# Changing a nanobody against the Tensin-4 PTB domain

The binder covers a patch of strands and loops on the PTB domain of human Tensin-4. This surface combines aromatic and aliphatic side chains, several arginines and a polar loop. The binder is a 121-residue nanobody that meets it with all three binding loops (CDR1, CDR2 and CDR3) and part of its framework.

Target sequence: CHTLYLSSVSVETLTGALAVQKAISTTFERDILPTPTVVHFKVTEQGITLTDVQRKVFFRRHYPLTTLRFCGMDPEQRKWQKYCKPSWIFGFVAKSQTEPQENVCHLFAEYDMVQPASQVIGLV

Starting binder: QWQLVESGGGLVQAGGSLRLSCTASGFTESIDTTAWYRQTAGNEREWVAFIYDDGGIDYAKSVKGRFTISRDNAKNTVYLQMNSLKPEDTAVYYCATGVDIGDHILNRVYWGQGTPVTVSS

This is the structural model for those sequences.
């Protein structure tokens, strides 16, 4: 499915819904909010694959299931509302690639009613 | 310091062929994607073809069947073989590399300076 990628935030050793909550708060504390990027978000039994939909940046990311710590919605139920289309915010927490004992939360806004987070939660 | 060196552009008659090269050096992080774009005067840069580090390839519809992207990992070089060239293929062709800097979804994108291609009728 397609989602809006917002930001990636170090959450130190946090995981679970609190990590998602902190990552969203950190993102919203910034004076300039991130510009969303449309990504193809795919969940399989192998993990999460993210690819560039608009062909502007040309990336492919794969997060194996073994590196995932959590996927879920914002416990505060905040929505992304930058351009008059409020969208649910969700994130997944993965092992940091640069700091082995830390985690990074990657944040997204859903554009349609397809729920990628529910698929990842089922795999954990 | 990183470098992207493009070569192979020039003037060619319609129906002819050119091979563009893009050689990457000096990158300390993993290169995830290499792509070719082209730009004509007054227009936005248009995607042409890309290749992922795992070998996945795709092409813009307007060039599919005529252009072939390939990679020589030993030389850190990506090629664009352009066959059956048309005057509408006239543009400045840019090499772009997407680099995975870790802990971020988006690649950091680096652009070459471009190599002009002119296809005369």
């Amino acid at each position: 499915c397609h989602t809006l990628y917002l930001s990636s935030v170090s959450v130190e050793t946090l995981t679970g819904a609190l990590a998602v909550q902190k990552a969203i708060s950190t993102t919203f504390e910034r004076d300039i909010l991130p510009t969303p990027t449309v990504v193809h978000f795919k969940v399989t039994e192998q993990g999460i694959t993210l690819t560039d939909v608009q062909r502007k940046v040309f990336f492919r990311r794969h997060y194996p299931l073994t590196t995932l710590r959590f996927c879920g919605m914002d416990p505060e139920q905040r929505k992304w509302q930058k351009y008059c289309k409020p969208s649910w915010i969700f994130g997944f927490v993965a092992k940091s690639q640069t700091e082995p004992q830390e985690n990074v939360c990657h944040l997204f806004a859903e554009y349609d009613m397809v729920q990628p987070a529910s698929q990842v939660i089922g795999l954990v | 310091q990183w470098q992207l060196v493009e070569s192979g552009g020039g003037l060619v008659q319609a129906g002819g062929s050119l091979r563009l090269s893009c050689t990457a050096s000096g990158f300390t992080e993993s290169i995830d994607t290499t792509a070719w774009y082209r730009q004509t005067a007054g227009n936005e840069r248009e995607w042409v073809a890309f290749i992922y580090d795992d070998g996945g390839i795709d092409y813009a519809k307007s060039v599919k069947g005529r252009f072939t992207i390939s990679r020589d990992n030993a030389k850190n070089t990506v090629y664009l073989q352009m066959n059956s060239l048309k005057p509408e293929d006239t543009a400045v062709y840019y090499c772009a590399t997407g680099v995975d800097i870790g802990d971020h979804i988006l690649n950091r994108v680096y652009w070459g300076q471009g190599t002009p291609v002119t296809v005369s009728s």

All structures and binding effects here are computed, not measured, and may be mistaken.

Residues are numbered sequentially along each chain, not by an antibody scheme. Target residues are always labelled as such; all others belong to the binder. Each trial builds on and is compared with the reference, the best design so far, which is initially the starting binder.

## p.Asp103Asn/p.His104Gly/p.Asn107Leu

Judge this CDR3 variant: does predicted binding drop? Yes, it drops sharply, and the reference stays.

In the reference, Asp103 hydrogen-bonds to the target's Ser96–Thr98 loop, the His104 backbone bonds to target Arg61, and Asn107 bonds to target Arg61 and the target's Phe58 backbone. The variant cannot be placed reliably. Lost charge, a more flexible backbone and leucine's inability to make side-chain hydrogen bonds could all contribute.

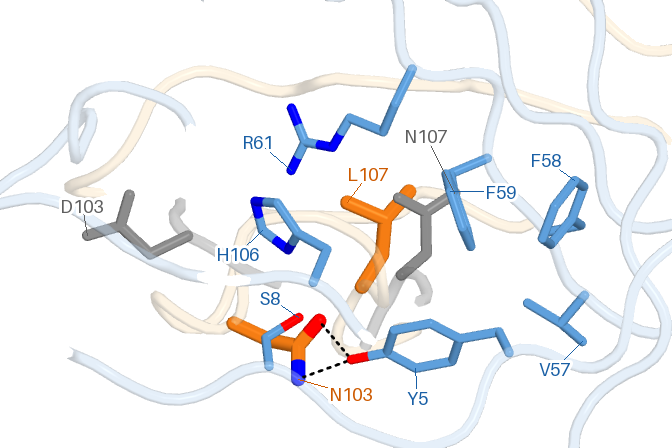
Changes p.Asp103Asn/p.Asn107Leu, with old side chains gray, new ones orange, and target residues including Phe58, Phe59 and Arg61 blue. Only one of the repeated predictions is pictured each time, with dashes for its possible hydrogen bonds; the description keeps to bonds found in a majority of the models.

## p.Val109Lys

True or false: the p.Val109Lys variant is predicted to bind less tightly than the reference. False; binding comes out roughly equal, and the change is not kept.

Val109 in CDR3 rests against target Val57. Lysine instead lies against target Phe58 and hydrogen-bonds to the backbone of target Lys56. Its hydrocarbon stem and polar tip seem to make an even trade for valine's contact.

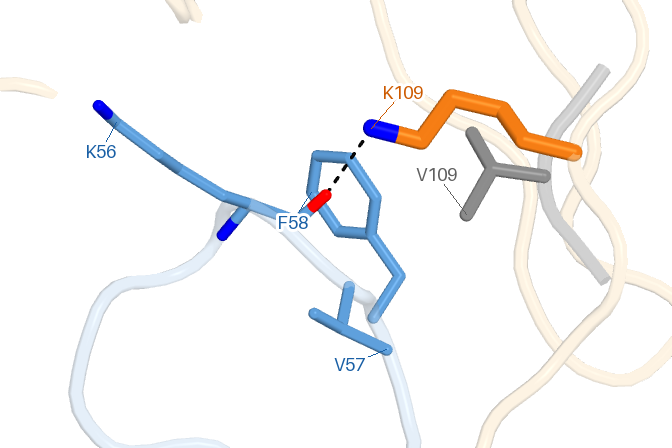
Change p.Val109Lys beside target Lys56, Val57 and Phe58.

## p.Asp32Gln/p.Asp100Asn/p.Asp103Asn

What happens when the binder carries these three amides? Predicted binding deteriorates, so the aspartates stay.

Asp32 in CDR1 and Asp100 in CDR3 both form salt bridges with target Arg61, and their replacements form hydrogen bonds instead. Asn103 still bonds to target Ser96 and Thr98 but engages that loop's backbone less fully. Removing so much negative charge may be costly, though no single change can be blamed.

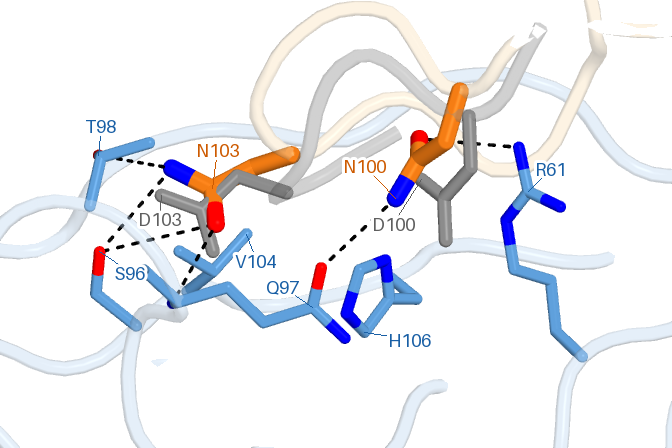
Changes p.Asp100Asn/p.Asp103Asn with target Arg61, Ser96, Gln97 and Thr98.

## p.His104Thr

Would p.His104Thr disrupt binding? No, modelled binding looks undisturbed, and the reference is retained.

His104 bonds through its backbone to target Arg61, whereas threonine bonds to target Tyr5. Nearby, Leu106 gains contact with target Val57 while Asp103 loses some of its hold on the polar loop. The gains and losses appear to cancel.

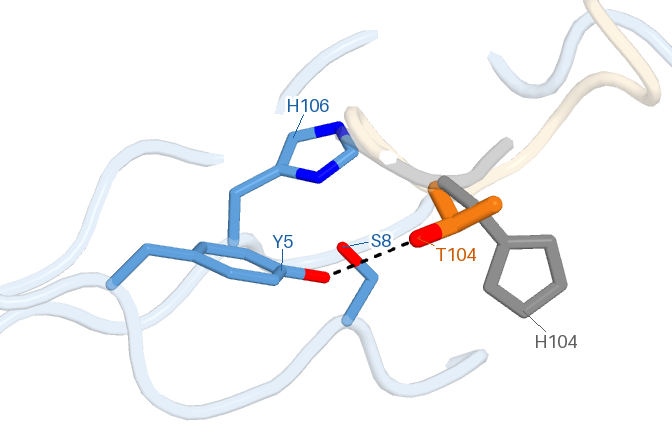
Change p.His104Thr near target Tyr5, Ser8 and His106.

## p.Ile105Phe

Judge the p.Ile105Phe variant: does binding drop? Yes, it is predicted to fall, and isoleucine stays.

Ile105 in CDR3 nestles among target Tyr5, Leu50, Phe59, Tyr63 and His106, with its backbone bonded to target Arg61. Phenylalanine reaches much of the same pocket but loses that bond. The binder also shifts, and Asp32 loses its salt bridge to target Arg61. The ring is suitably hydrophobic, so its size or shape is the likelier problem.

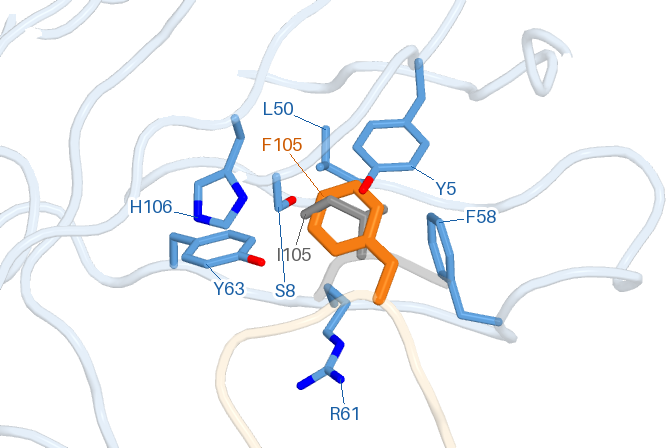
Change p.Ile105Phe among target Tyr5, Leu50, Phe58, Arg61 and Tyr63.

## p.Asp32Leu/p.Asp54Tyr/p.Asn107Ile

True or false: this variant is predicted to bind less tightly than the reference. True, by a wide margin, and it is set aside.

Asp32 pairs with target Arg61, Asp54 in CDR2 pairs with target Arg60, and Asn107 hydrogen-bonds along the same stretch. The uncharged replacements cannot form those salt bridges, and no dependable arrangement emerges. Stripping polar partners from the arginines is a plausible cause, although the individual effects are not separated.

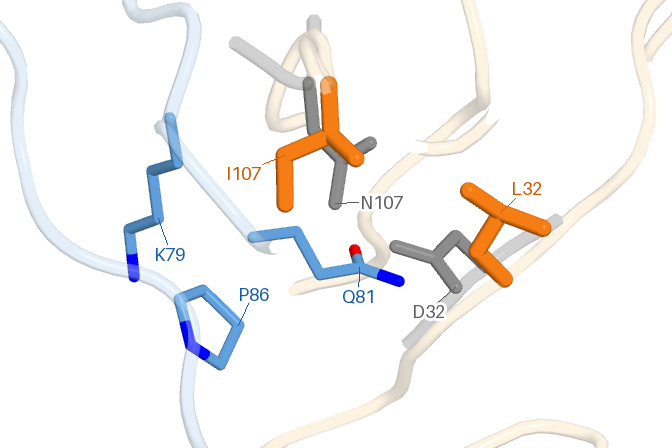
Changes p.Asp32Leu/p.Asn107Ile, with the old binder overlaid on the new pose, near target Lys79, Gln81 and Pro86.

## p.Asp32Val/p.Asp58Glu/p.Asp103His

What happens to binding with these changes, one in each CDR? It is expected to deteriorate greatly, and none is kept.

Valine removes the charge that pairs Asp32 with target Arg61. Glutamate preserves the charge that pairs Asp58 with target Arg55, on a longer arm. Histidine puts a ring where Asp103 meets the target's polar loop. The resulting complex is too uncertain to show which matters most.

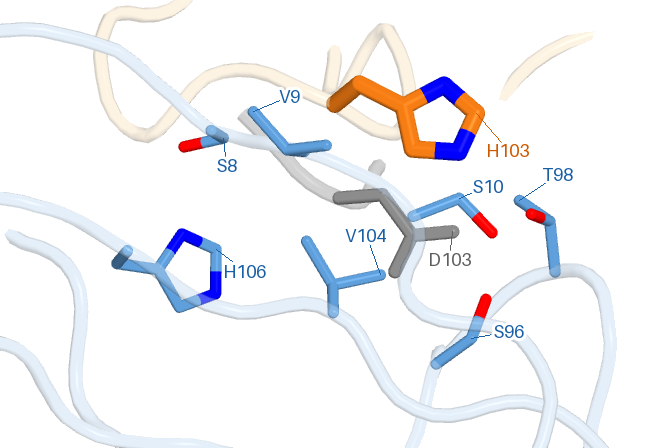
Change p.Asp103His with target Ser96, Thr98, Val104 and His106.

## p.Leu106Asp

Would p.Leu106Asp disrupt binding? Yes, computed binding weakens, and leucine stays.

Leu106 in CDR3 lies against target Tyr5, Thr37 and Phe59. The aspartate variant has no trustworthy placement, so its contacts are unknown. It probably gives up hydrophobic packing and pays to pull a charge out of water onto a largely nonpolar patch.

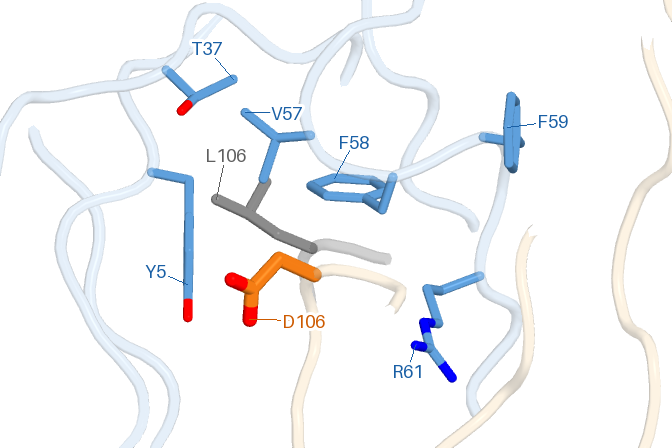
Change p.Leu106Asp near target Tyr5, Thr37 and Phe59.

## p.Tyr52Trp/p.Gly102Ala/p.Asp103Trp

Judge this variant: does binding drop? Yes, the predicted drop is large, and the reference stands.

Tyr52 in CDR2 leans on target Arg60, Gly102 grazes target Gln97 and Thr98, and Asp103 bonds into that same loop. All three replacements add bulk, and the binder finds no convincing position. Crowding and lost hydrogen bonds at the loop are reasonable suspects, but position 52 could contribute too.

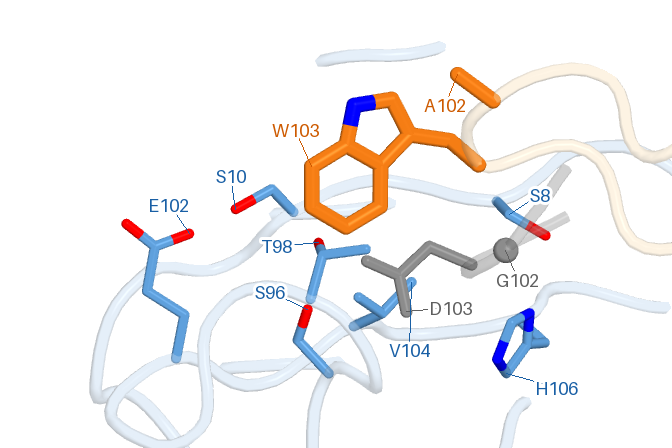
Changes p.Gly102Ala/p.Asp103Trp beside target Ser96, Thr98 and Val104.

## p.Phe50Asp/p.His104Thr/p.Val109Ile

True or false: this variant is predicted to bind less tightly than the reference. False; it is expected to bind more tightly and becomes the new reference.

Phe50 in CDR2 touches target Arg55 and Phe58, whereas Asp50 forms a salt bridge with that arginine. Thr104 keeps the backbone bond to target Arg61 and touches target Ser8. Position 109 trades target Val57 for target Phe59, which Thr33 and Ala35 now also contact, while Asp32 loses its salt bridge.

Because p.His104Thr alone makes little difference, the new charge pair or the repacking around target Phe59 may explain the gain. Neither is tested separately.

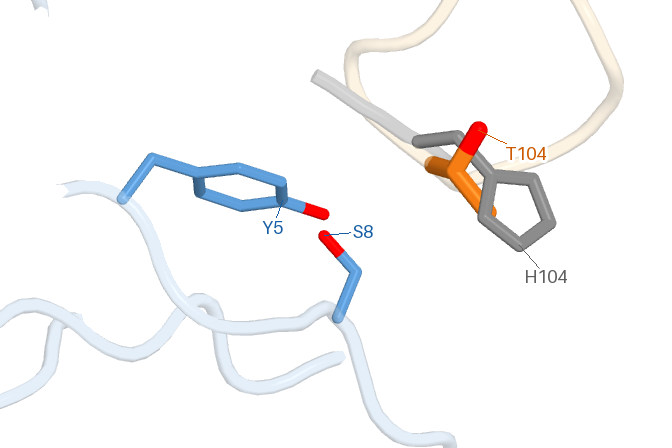
Change p.His104Thr with target Tyr5 and Ser8.

## p.Asp58Val

What happens when the binder carries p.Asp58Val? Predicted binding improves slightly, and the change joins the reference.

Asp58 in CDR2 forms a salt bridge with target Arg55, which valine hardly reaches. With Asp50 now serving that arginine, a second acid may be redundant. Elsewhere, Thr104 gains a hydrogen bond to target Tyr5 and Tyr52 loses contact with target Phe59. These contacts do not clearly explain the small gain.

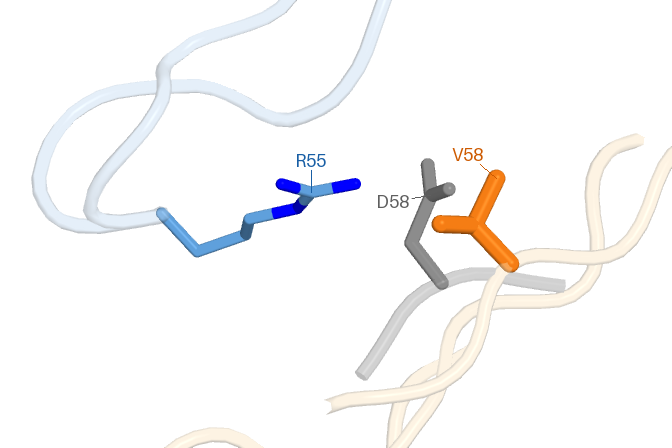
Change p.Asp58Val beside target Arg55.

## p.Gly98Leu

Would p.Gly98Leu disrupt binding? Yes, modelled binding is severely disrupted, and glycine stays.

Gly98 in CDR3 only brushes target Phe59, yet with leucine there the complex cannot be modelled with confidence. Glycine may leave room for the target's ring or permit a backbone shape that CDR3 needs. A position with little contact is not necessarily free space.

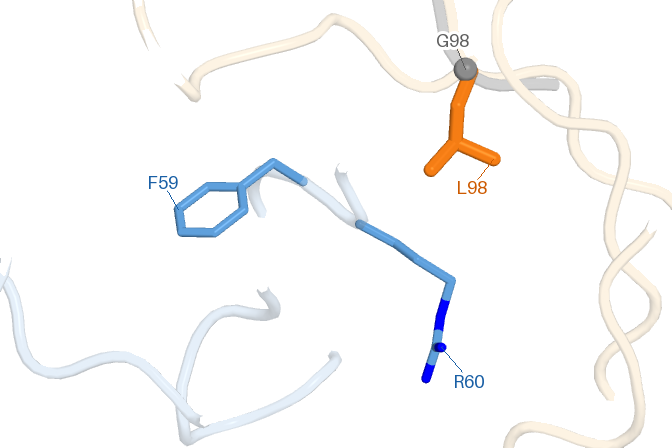
Change p.Gly98Leu, with the old binder overlaid on the new pose, near target Phe59 and Arg60.

## p.Asp103Ser

Judge the p.Asp103Ser variant: does binding drop? Yes, it drops in the prediction, and aspartate is retained.

Asp103 hydrogen-bonds to target Ser96 and Thr98 and to the backbone of target Gln97. Serine makes only glancing contacts. Although polar, it seems to lack the reach or charge to sustain this network. Made alone, this change shows that position 103 matters in its own right.

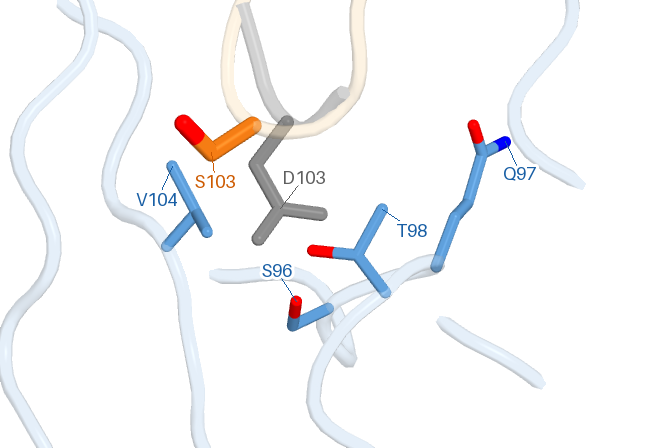
Change p.Asp103Ser with target Ser96, Gln97, Thr98 and Val104.

## p.Asp100Pro

True or false: the p.Asp100Pro variant is predicted to bind less tightly than the reference. False; computed binding is tighter, and proline is carried forward.

Asp100 both rests against target Arg61 and forms a salt bridge with it; proline keeps only the packing. Asp103 gains a bond to the backbone of target Thr98, and Thr104 swaps its bond to target Tyr5 for contact with target Ser8. Proline may stiffen CDR3 in a useful shape, while Asp32 supplies the arginine's charge partner.

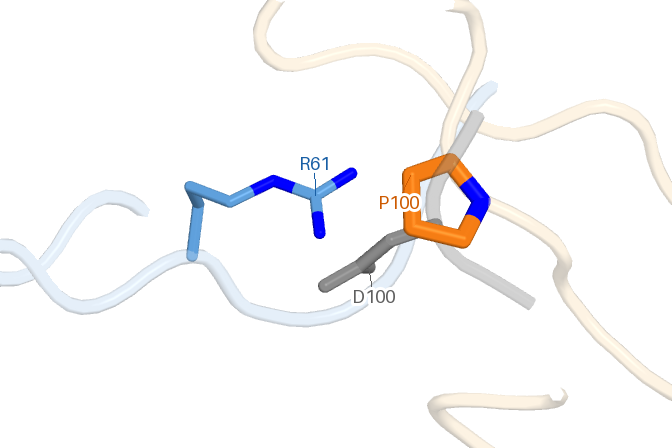
Change p.Asp100Pro beside target Arg61.

## p.Asp32Ser/p.Thr33Ser/p.Ile105Trp

What happens to binding with these CDR1 and CDR3 changes? It is predicted to deteriorate steeply, leaving the reference unchanged.

In the reference, Asp32 pairs with target Arg61, Thr33 touches target Phe59, and Ile105 sits among target Tyr5, Leu50, Phe58 and Tyr63. The variant's placement is unresolved. Tryptophan may overfill the pocket, consistent with the phenylalanine trial, but the serines also remove a charge and a methyl group.

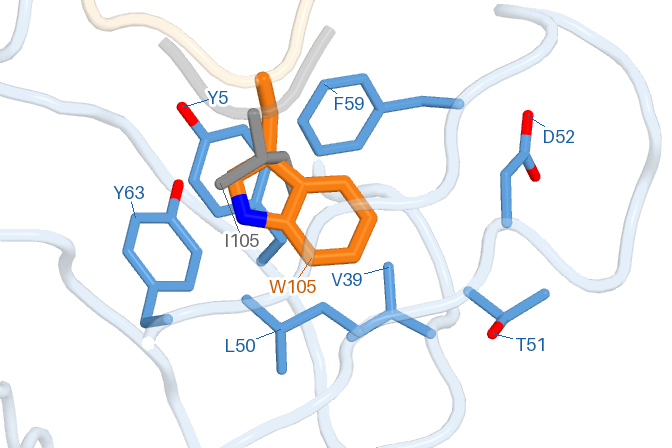
Change p.Ile105Trp among target Tyr5, Val39, Leu50, Phe59 and Tyr63.

## The resulting design

The best design carries p.Phe50Asp/p.Asp58Val/p.Asp100Pro/p.His104Thr/p.Val109Ile. It is predicted to bind far better than the starting binder, and its interface is modelled with confidence.

Final binder: QWQLVESGGGLVQAGGSLRLSCTASGFTESIDTTAWYRQTAGNEREWVADIYDDGGIVYAKSVKGRFTISRDNAKNTVYLQMNSLKPEDTAVYYCATGVPIGDTILNRIYWGQGTPVTVSS

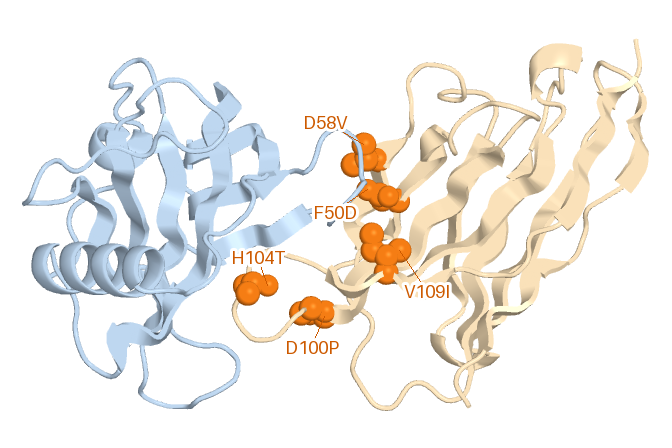
The whole final complex, with the target pale blue, the binder pale orange and side chains that differ from the start as orange spheres.

## What this target wants from a binder

The predictions favor a CDR3 that combines fitted hydrophobic side chains with well-placed hydrogen bonds. Single changes support branched Ile105 in the pocket lined by target Tyr5, Leu50 and Tyr63, nonpolar Leu106 beside it, and Asp103 at the target's Ser96–Thr98 loop. They also favor glycine at 98 and proline at 100. Asn107 bonds to the target's backbone, though it is changed only in combinations. Positions 104 and 109 are more tolerant.

Around this core, the favored design gives each contacted arginine an acidic partner: Asp50 for target Arg55, Asp54 for target Arg60 and Asp32 for target Arg61. The evidence for these comes from combined changes. Additional acids at 58 and 100 appear dispensable once those partners are present. Thr33, Ala35, Tyr37 and Ile109 provide packing around target Phe59.

The predictions argue against bulk at 98, aromatic rings at 105, an acid at 106, shortening Asp103, and removing several interface acids at once.